# Design review: an antibody Fv against an EthD domain protein

The binder covers a mostly helical surface on an EthD domain-containing protein from leotiomyceta. Hydrophobic side chains there lie among polar and positively charged ones, with a few loop residues and a strand phenylalanine completing the site.

Target sequence: MTSTRQPQQLYAITIFGYKKEGMDEKEYHDYVSKSHAGHLKALLAKNHIVSYTMQHNTSQTRALLGQIHPGITAEKEADCDMVVQIVFRDIQDYLRVRQDPHWINVVNPDHVNFADGKRTKFVTGWYEIHVTNGLVVSK

Starting Fv: VH: QVQLVQSGAEVKKPGASVKVSCKAFGYIFTDYFMHWVRQAPGQGLEWVGWIYPQFGITNYAQKFQGRVTMTRDTSISTAYMELSRLRSDDTAVYYCARVEWLLMAMDIWGQGTMVTVSS VL: DIQMTQSPSSVSASVGDRVTIACRASESIGHGLNWYQQRPGKAPQLLIWAANSLESGVPSRFSGSGSGTDFTLTINSLQPEDFATYYCQQFKKTPWTFGGGTKLEIK

Modelled complex:
């Protein structure tokens, strides 16, 4: 006999990041993927963050957009170099991350090594998973 | 316009305390760290510490630990720095400066508050 | 504490000259360095953040370079309004520390 429970509502913050001027594209994506994420992921897990993901927008991967949308124009294509998504059940989990001494003194200052922080954009929303690992998710 | 406006000059005796205020205008006060920096007459800049108004968390230079207290009142967008047990070598201009957490740079400074400690 | 050594302590130069100011950190700070300009009697103003990023509204004759321990502020084609004291500042570790300053005097 299976228990039916309503899944707790998920929320996300999505971060649109831009490469620091003059930084090599490969260097940027390697640094963020390995060095920066390495500073942050244990702290996120400790605070019950559900998911931490990065989408790396490179010159090579941008060509895929032309296969999906032939004839797409520059004004239709987003210009950010990175999309980060952090998913949580409770905003307090993320706020605890932001006030942790490790985040304040280690993770956050590290952004200046790769990011053009003046261009960074944020959005929040509620978050749903309909397919994961190739499987349809039931309500 | 974005600006920081500090309280006026203070003259104090050794052993007293001073509390300097820094009122923020034109931006969301809780989105930025507030740093305090001092400059003795004819000297360079010295970092005192910061407060993060969103959470009320502080960090002080070890030199000032135990003598400095930084607070804020988010309802009036104002940060405060209190320095106790003043000595003559605390005579300086005290600046507040905001820091955006992504830039780690003091992009807007208050006009400064002269604190003179003399017998 | 990270010590920041600035040189020269003062320099005299003419309008139109190129001026270079050096800043050395006692240990590697990556790109964790800012540059400020302070005119007499005024609060400091941000020029360069993160070693080489020009602050909005700062003239392009200012540039920053370097990483690790050795950093440079360059002013190309010096103007009369550039008379000021210049400070470097590290933010890699608390306490945040400043260089001793470079006073630039216009001949």
């Amino acid at each position: 006999m299976t228990s039916t429970r309503q899944p707790q509502q998920l929320y996300a913050i999505t971060i649109f990041g831009y490469k620091k001027e003059g930084m090599d594209e490969k260097e940027y994506h390697d640094y963020v993927s390995k060095s920066h994420a390495g500073h942050l992921k244990a702290l996120l897990a400790k605070n019950h963050i559900v998911s931490y993901t990065m989408q790396h927008n490179t010159s090579q991967t941008r060509a895929l957009l032309g296969q999906i949308h032939p004839g797409i124009t520059a004004e239709k294509e987003a210009d950010c170099d990175m999309v980060v998504q952090i998913v949580f059940r409770d905003i307090q989990d993320y706020l605890r991350v932001r006030q942790d001494p490790h985040w304040i003194n280690v993770v956050n200052p590290d952004h200046v090594n790769f990011a053009d922080g003046k261009r960074t954009k944020f959005v929040t929303g509620w978050y749903e998973i309909h397919v994961t690992n190739g499987l349809v998710v039931s309500k | 316009q974005v600006q920081l406006v500090q309280s006026g000059a203070e003259v104090k005796k050794p052993g007293a305390s001073v509390k300097v205020s820094c009122k923020a205008f034109g931006y969301i006060f809780t989105d930025y760290f507030m740093h305090w920096v001092r400059q003795a007459p004819g000297q360079g800049l010295e970092w005192v510490g910061w407060i993060y108004p969103q959470f009320g968390i502080t960090n002080y230079a070890q030199k000032f630990q135990g003598r400095v207290t930084m607070t804020r009142d988010t309802s009036i967008s104002t940060a405060y720095m209190e320095l106790s047990r003043l000595r003559s070598d605390d005579t300086a201009v005290y600046y507040c400066a905001r820091v955006e957490w992504l830039l780690m740079a003091m992009d807007i400074w208050g006009q400064g508050t002269m604190v003179t400690v003399s017998s | 504490d990270i010590q920041m050594t600035q040189s020269p302590s003062s320099v005299s130069a003419s309008v139109g000259d190129r001026v270079t100011i050096a800043c050395r950190a006692s240990e590697s700070i990556g790109h964790g360095l800012n540059w400020y300009q302070q005119r007499p009697g005024k609060a400091p103003q941000l020029l360069i953040w993160a070693a080489n990023s020009l602050e909005s509204g700062v003239p392009s004759r200012f540039s920053g370079s370097g990483s690790g321990t050795d950093f440079t502020l360059t002013i190309n084609s010096l103007q009369p309004e550039d008379f000021a004291t210049y400070y470097c500042q590290q933010f890699k570790k608390t306490p945040w520390t400043f260089g001793g300053g470079t006073k630039l005097e216009i001949k």

All structures and binding outcomes here are computational estimates, and none has been measured. Binder residues are marked VH or VL and numbered sequentially along each chain, not by an antibody scheme. Each round mutates the parent sequence, meaning the best design so far.

## Round 1: VH N59Y and VL H31T

VH Asn59 in CDR-H2 only grazes target Asn105. VL His31 in CDR-L1 rests against target Lys20 and makes a backbone hydrogen bond to target Asn113. Looking at this pair, the predicted binding verdict is strongly unfavorable.

The variant has no reliable bound model. Tyrosine may crowd the interface, or threonine may cover the lysine poorly, but the two effects cannot be separated.

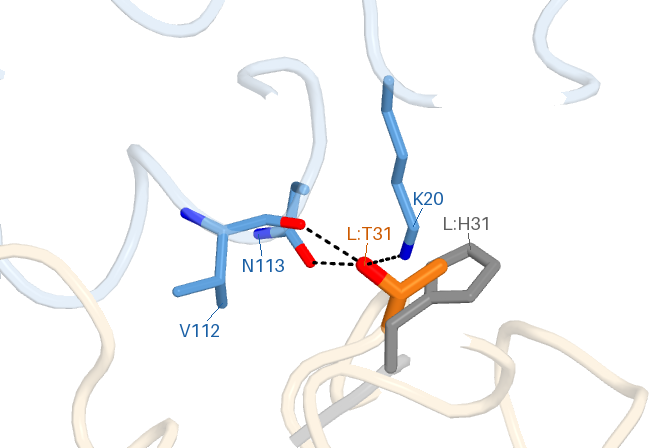
VL H31T beside target Lys20, Val112 and Asn113, with the old side chain gray, the new one orange and target residues blue. In every panel, a dashed line is a polar contact in that particular model; only those that persist from model to model count as bonds in the text.

## Round 2: VH W101Q and VH L102Q

In CDR-H3, VH Trp101 lies against target Arg98, Trp103, Asn108 and Phe122, with a backbone hydrogen bond to that asparagine. VH Leu102 meets target Thr120 and Phe122. Should both become glutamine, recognition of the target is expected to deteriorate.

No dependable pose emerges. Flexible, polar glutamines are probably poor substitutes for hydrophobic side chains on this partly aromatic patch.

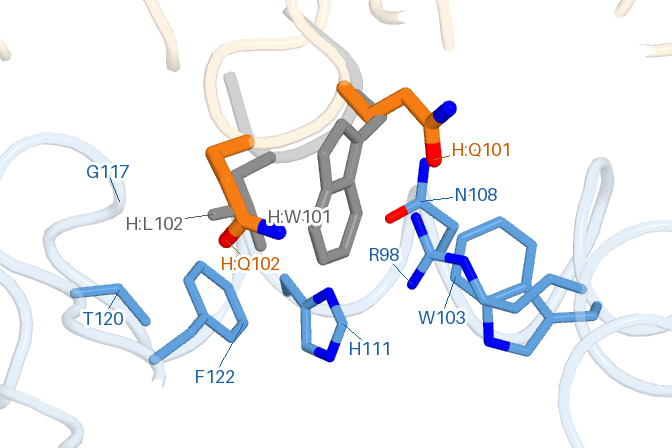
VH W101Q and L102Q among target Arg98, Trp103, Asn108, Thr120 and Phe122.

## Round 3: VH W101E

Here VH Trp101 changes alone, putting an acid where its ring meets target Arg98, Trp103, Asn108 and Phe122. The computed verdict on this mutation is a loss.

The glutamate's contacts are uncertain. Although it could in principle pair with target Arg98, the patch seems to prefer a broad ring to a complementary charge.

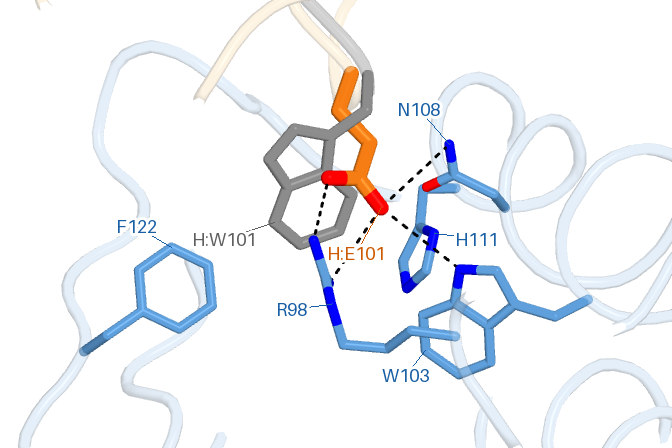
VH W101E with target Arg98, Trp103, Asn108, His111 and Phe122.

## Round 4: VL G30K

VL Gly30 in CDR-L1 has no side chain and makes only glancing contact with target Asn113. When you put lysine here, predicted affinity for the target rises.

VL Lys30 settles against that asparagine, so its long aliphatic stem plausibly supplies surface that glycine cannot. The mutation joins the parent sequence.

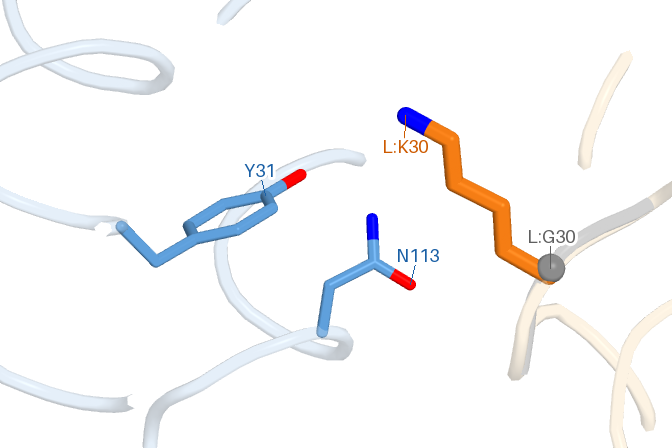
VL G30K near target Tyr31 and Asn113.

## Round 5: VH Y52F and VH I57D

In the parent's CDR-H2, VH Tyr52 brushes target Arg98 and Ile104, while VH Ile57 leans on target Gln99. Provided both mutations are present, the binder's modelled hold loosens sharply.

The complex cannot be placed with confidence. Partly burying an aspartate may be costly, and the missing tyrosine hydroxyl, a potential partner for target Arg98, may also matter.

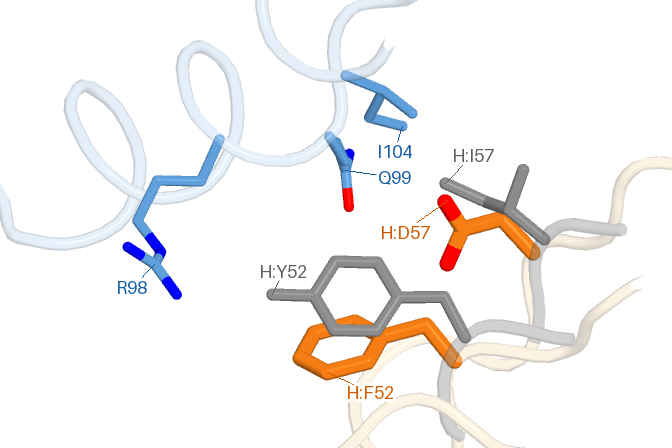
VH Y52F and I57D with target Arg98, Gln99 and Ile104.

## Round 6: VH L103W

VH Leu103 in CDR-H3 fits against target Gly117 and Lys118. Relative to the parent sequence, the tryptophan variant is predicted to bind far worse.

There is no trustworthy pose to inspect. A residue facing glycine sits close to the target's backbone, so a bulky indole probably lacks room.

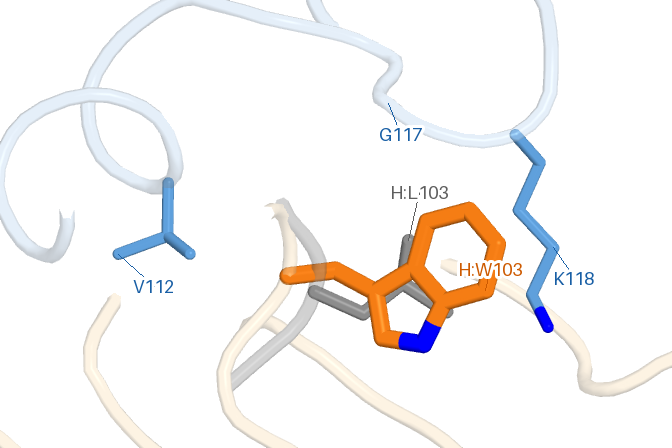
VH L103W beside target Val112, Gly117 and Lys118.

## Round 7: VL W49Y and VL K93G

VL Trp49, a framework residue, contacts target Asp116 and Lys118. VL Lys93 in CDR-L3 has no consistent partner on the target. Looking at these mutations, the predicted binding verdict is neutral.

VL Tyr49 keeps the contact with target Lys118 but gives up the aspartate, and VL Gly93 remains unengaged. A smaller aromatic ring appears sufficient alongside the lysine. Neither mutation is kept.

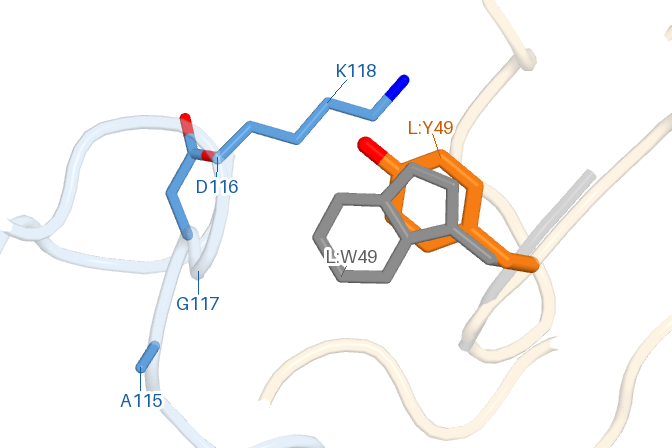
VL W49Y with target Ala115, Asp116, Gly117 and Lys118.

## Round 8: VH L103I and VL H31L

VH Leu103 touches target Gly117 and Lys118, while VL His31 touches target Lys20 and has a backbone hydrogen bond to target Asn113. Should both mutations be made, recognition of the target is expected to improve.

VH Ile103 keeps the same partners. VL Leu31 preserves the histidine's interactions and also nestles against target Asn113. That added packing may explain the gain, although a better fit of the isoleucine could also contribute. Both enter the parent sequence.

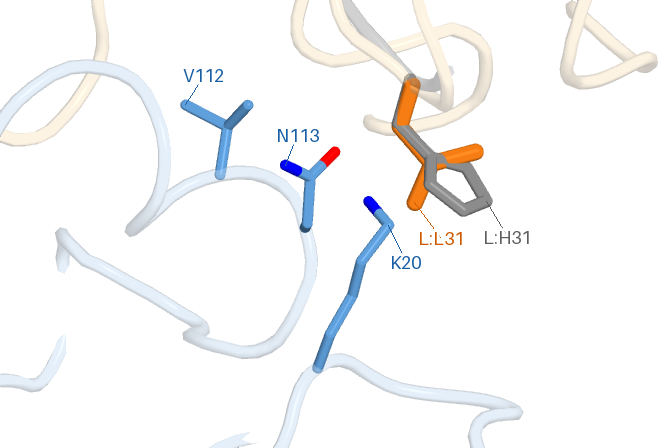
VL H31L with target Lys20, Val112 and Asn113.

## Round 9: VH I57L

VH Ile57 now contacts target Gln99 and Ile104. With leucine in its place, the computed verdict is neutral.

VH Leu57 retains only the glutamine contact, which suggests that the branching of this aliphatic side chain matters little. The parent sequence keeps isoleucine.

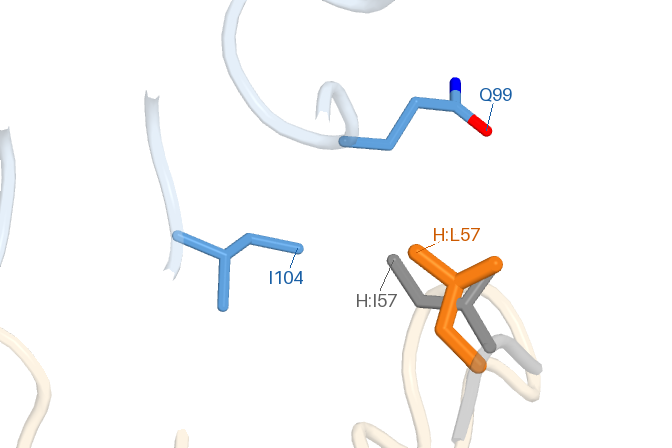
VH I57L near target Gln99 and Ile104.

## Round 10: VL W49Q

VL Trp49 lies along target Lys118 in the current parent. When you put glutamine at this position, predicted affinity falls.

VL Gln49 loses the lysine and only skims target Lys20 and Val112. Taken with the tolerated tyrosine, this suggests that the hydrocarbon stem of target Lys118 is best covered by an aromatic face.

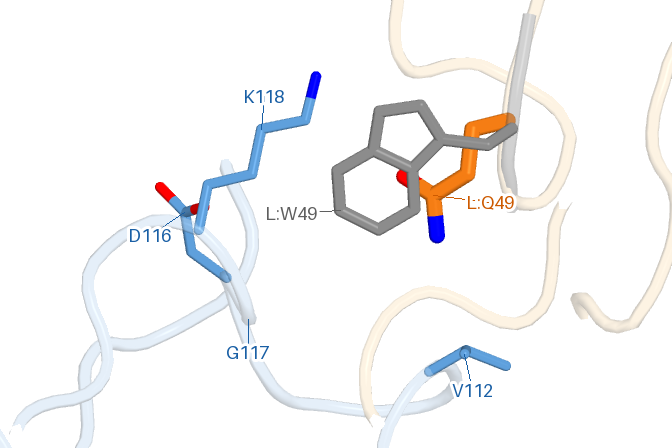
VL W49Q with target Val112, Asp116, Gly117 and Lys118.

## Round 11: VL A50E

VL Ala50 in CDR-L2 makes a backbone hydrogen bond to target Lys20 and sits against target Val112. Provided glutamate is present, the binder's hold is predicted to loosen greatly.

No convincing bound arrangement results. Despite the nearby lysine, a longer, charged side chain probably crowds the valine and disturbs the close backbone approach.

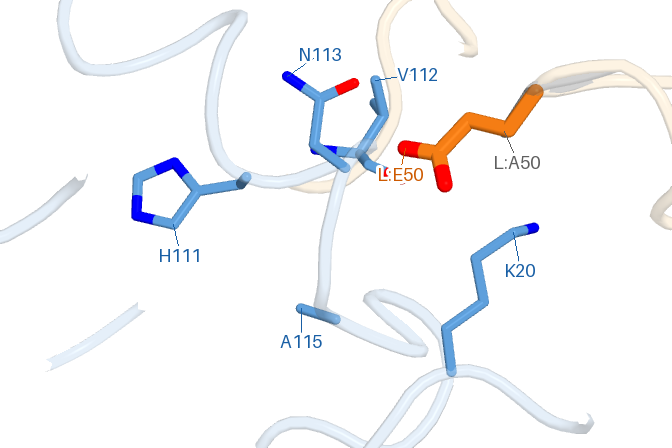
VL A50E laid onto the parent's pose, with target Lys20, His111, Val112, Asn113 and Ala115.

## Round 12: VL T94N

VL Thr94 in CDR-L3 just reaches target Asn105. Relative to the parent sequence, the asparagine variant is expected to bind about the same.

VL Asn94 gains a hydrogen bond to target Asn105, but this may merely replace bonds to water. The mutation is not carried forward.

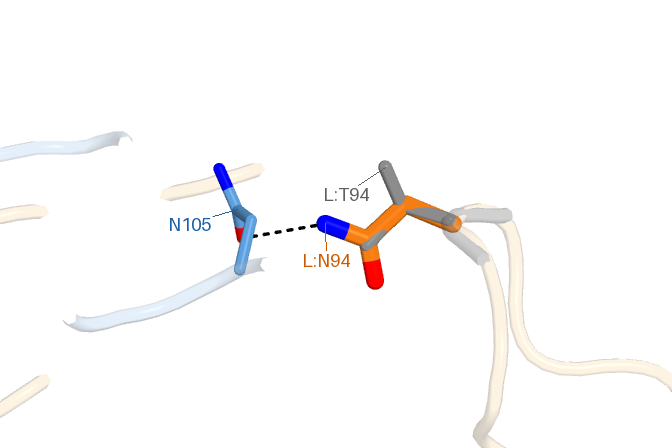
VL T94N next to target Asn105.

## Round 13: VH L102V

VH Leu102 is tucked among target His111, Gly117, Thr120 and Phe122. Looking at the change to valine, the predicted binding verdict is strongly unfavorable.

VH Val102 makes a backbone hydrogen bond to target His111 and touches target Gly117 and Lys118, but no longer reaches the threonine or phenylalanine. Elsewhere, VH Phe55 loses target Leu95 and Arg98, and VH Ile103 loses target Gly117. The shorter side chain seems to change how VH seats as a whole.

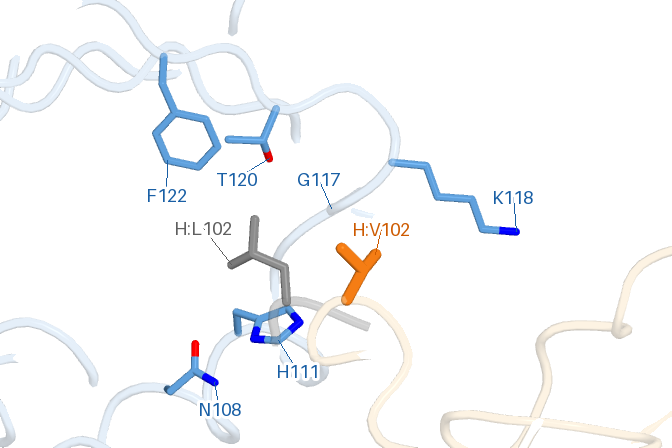
VH L102V among target His111, Gly117, Lys118, Thr120 and Phe122.

## Round 14: VH F55M

VH Phe55 in CDR-H2 spans target Leu95, Arg98 and Gln99. Should it become methionine, modelled recognition of the target deteriorates severely.

VH Met55 touches only the glutamine. Hydrophobicity alone appears insufficient, probably because a flat ring covers the leucine and arginine in a way that a narrow, flexible chain cannot.

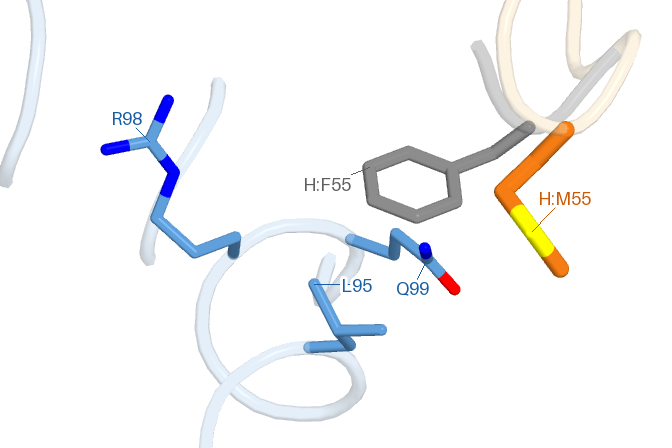
VH F55M with target Leu95, Arg98 and Gln99.

## Round 15: VH Y52A and VL S53Y

In this parent, VH Tyr52 hydrogen-bonds to target Arg98, and VL Ser53 in CDR-L2 to target Lys20. The computed verdict on the pair is a large loss.

The pose is too uncertain to assign contacts. Alanine may leave a gap in CDR-H2, tyrosine may crowd target Lys20, or both.

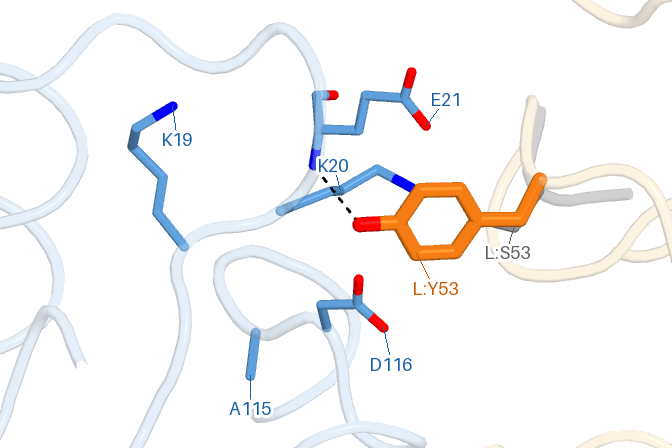
VL S53Y near target Lys19, Lys20, Glu21, Ala115 and Asp116.

## Round 16: VL F91S

VL Phe91 in CDR-L3 presses against target Val112. When you put serine here, predicted affinity rises.

VL Ser91 makes only faint contact with target Pro109. VH Trp101 gains packing against target His111 but loses its backbone hydrogen bond to target Asn108, and VH Phe33 loses target Ile104. Removing the ring may let CDR-H3 settle differently, though the contacts do not clearly explain the gain. The mutation is kept.

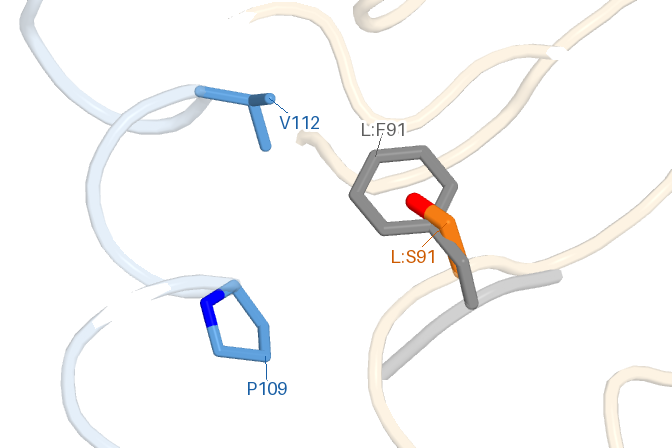
VL F91S beside target Pro109 and Val112.

## The resulting design

The best design overall carries VH L103I with VL G30K, H31L and F91S. It is predicted to bind far better than the starting Fv, and its interface is modelled with confidence.

Final Fv: VH: QVQLVQSGAEVKKPGASVKVSCKAFGYIFTDYFMHWVRQAPGQGLEWVGWIYPQFGITNYAQKFQGRVTMTRDTSISTAYMELSRLRSDDTAVYYCARVEWLIMAMDIWGQGTMVTVSS VL: DIQMTQSPSSVSASVGDRVTIACRASESIKLGLNWYQQRPGKAPQLLIWAANSLESGVPSRFSGSGSGTDFTLTINSLQPEDFATYYCQQSKKTPWTFGGGTKLEIK

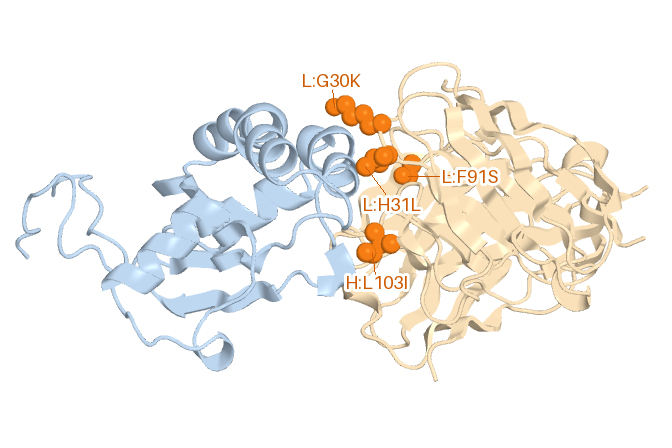
The whole final complex, with the target pale blue, the binder pale orange and side chains that differ from the start as orange spheres.

## What this target wants from a binder

The predictions favor a hydrophobic CDR-H3 with closely matched shapes. VH Trp101 supplies a broad ring for the patch around target Trp103 and Phe122, and VH Leu102 has the length to reach target Thr120 and Phe122. VH position 103 suits a medium aliphatic residue such as isoleucine. VH Met104 covers target Pro109 and Val112, although alternatives are untested. In CDR-H2, the models favor an aromatic ring at VH 55 and accept isoleucine or leucine at VH 57.

On the VL side, the favored designs engage two target lysines. Target Lys118 takes an aromatic residue at VL 49 and a salt bridge from VL Glu55. Target Lys20 takes hydrogen bonds with VL Ala50, Asn52 and Ser53, all compact residues. Around target Asn113, the preferred pairing is VL Lys30, which also hydrogen-bonds to target Tyr31 in the final model, and VL Leu31, whose support comes only in combination with VH Ile103. At VL 91, serine ranks above phenylalanine.

The predictions argue against polar replacements for the rings at VH 101 and VL 49, methionine at VH 55, a shorter side chain at VH 102 and extra bulk at VH 103. They also disfavor glutamate at VH 101 and VL 50, even with a positive target residue nearby. On this surface, fit appears to matter more than an added charge pair or hydrogen bond.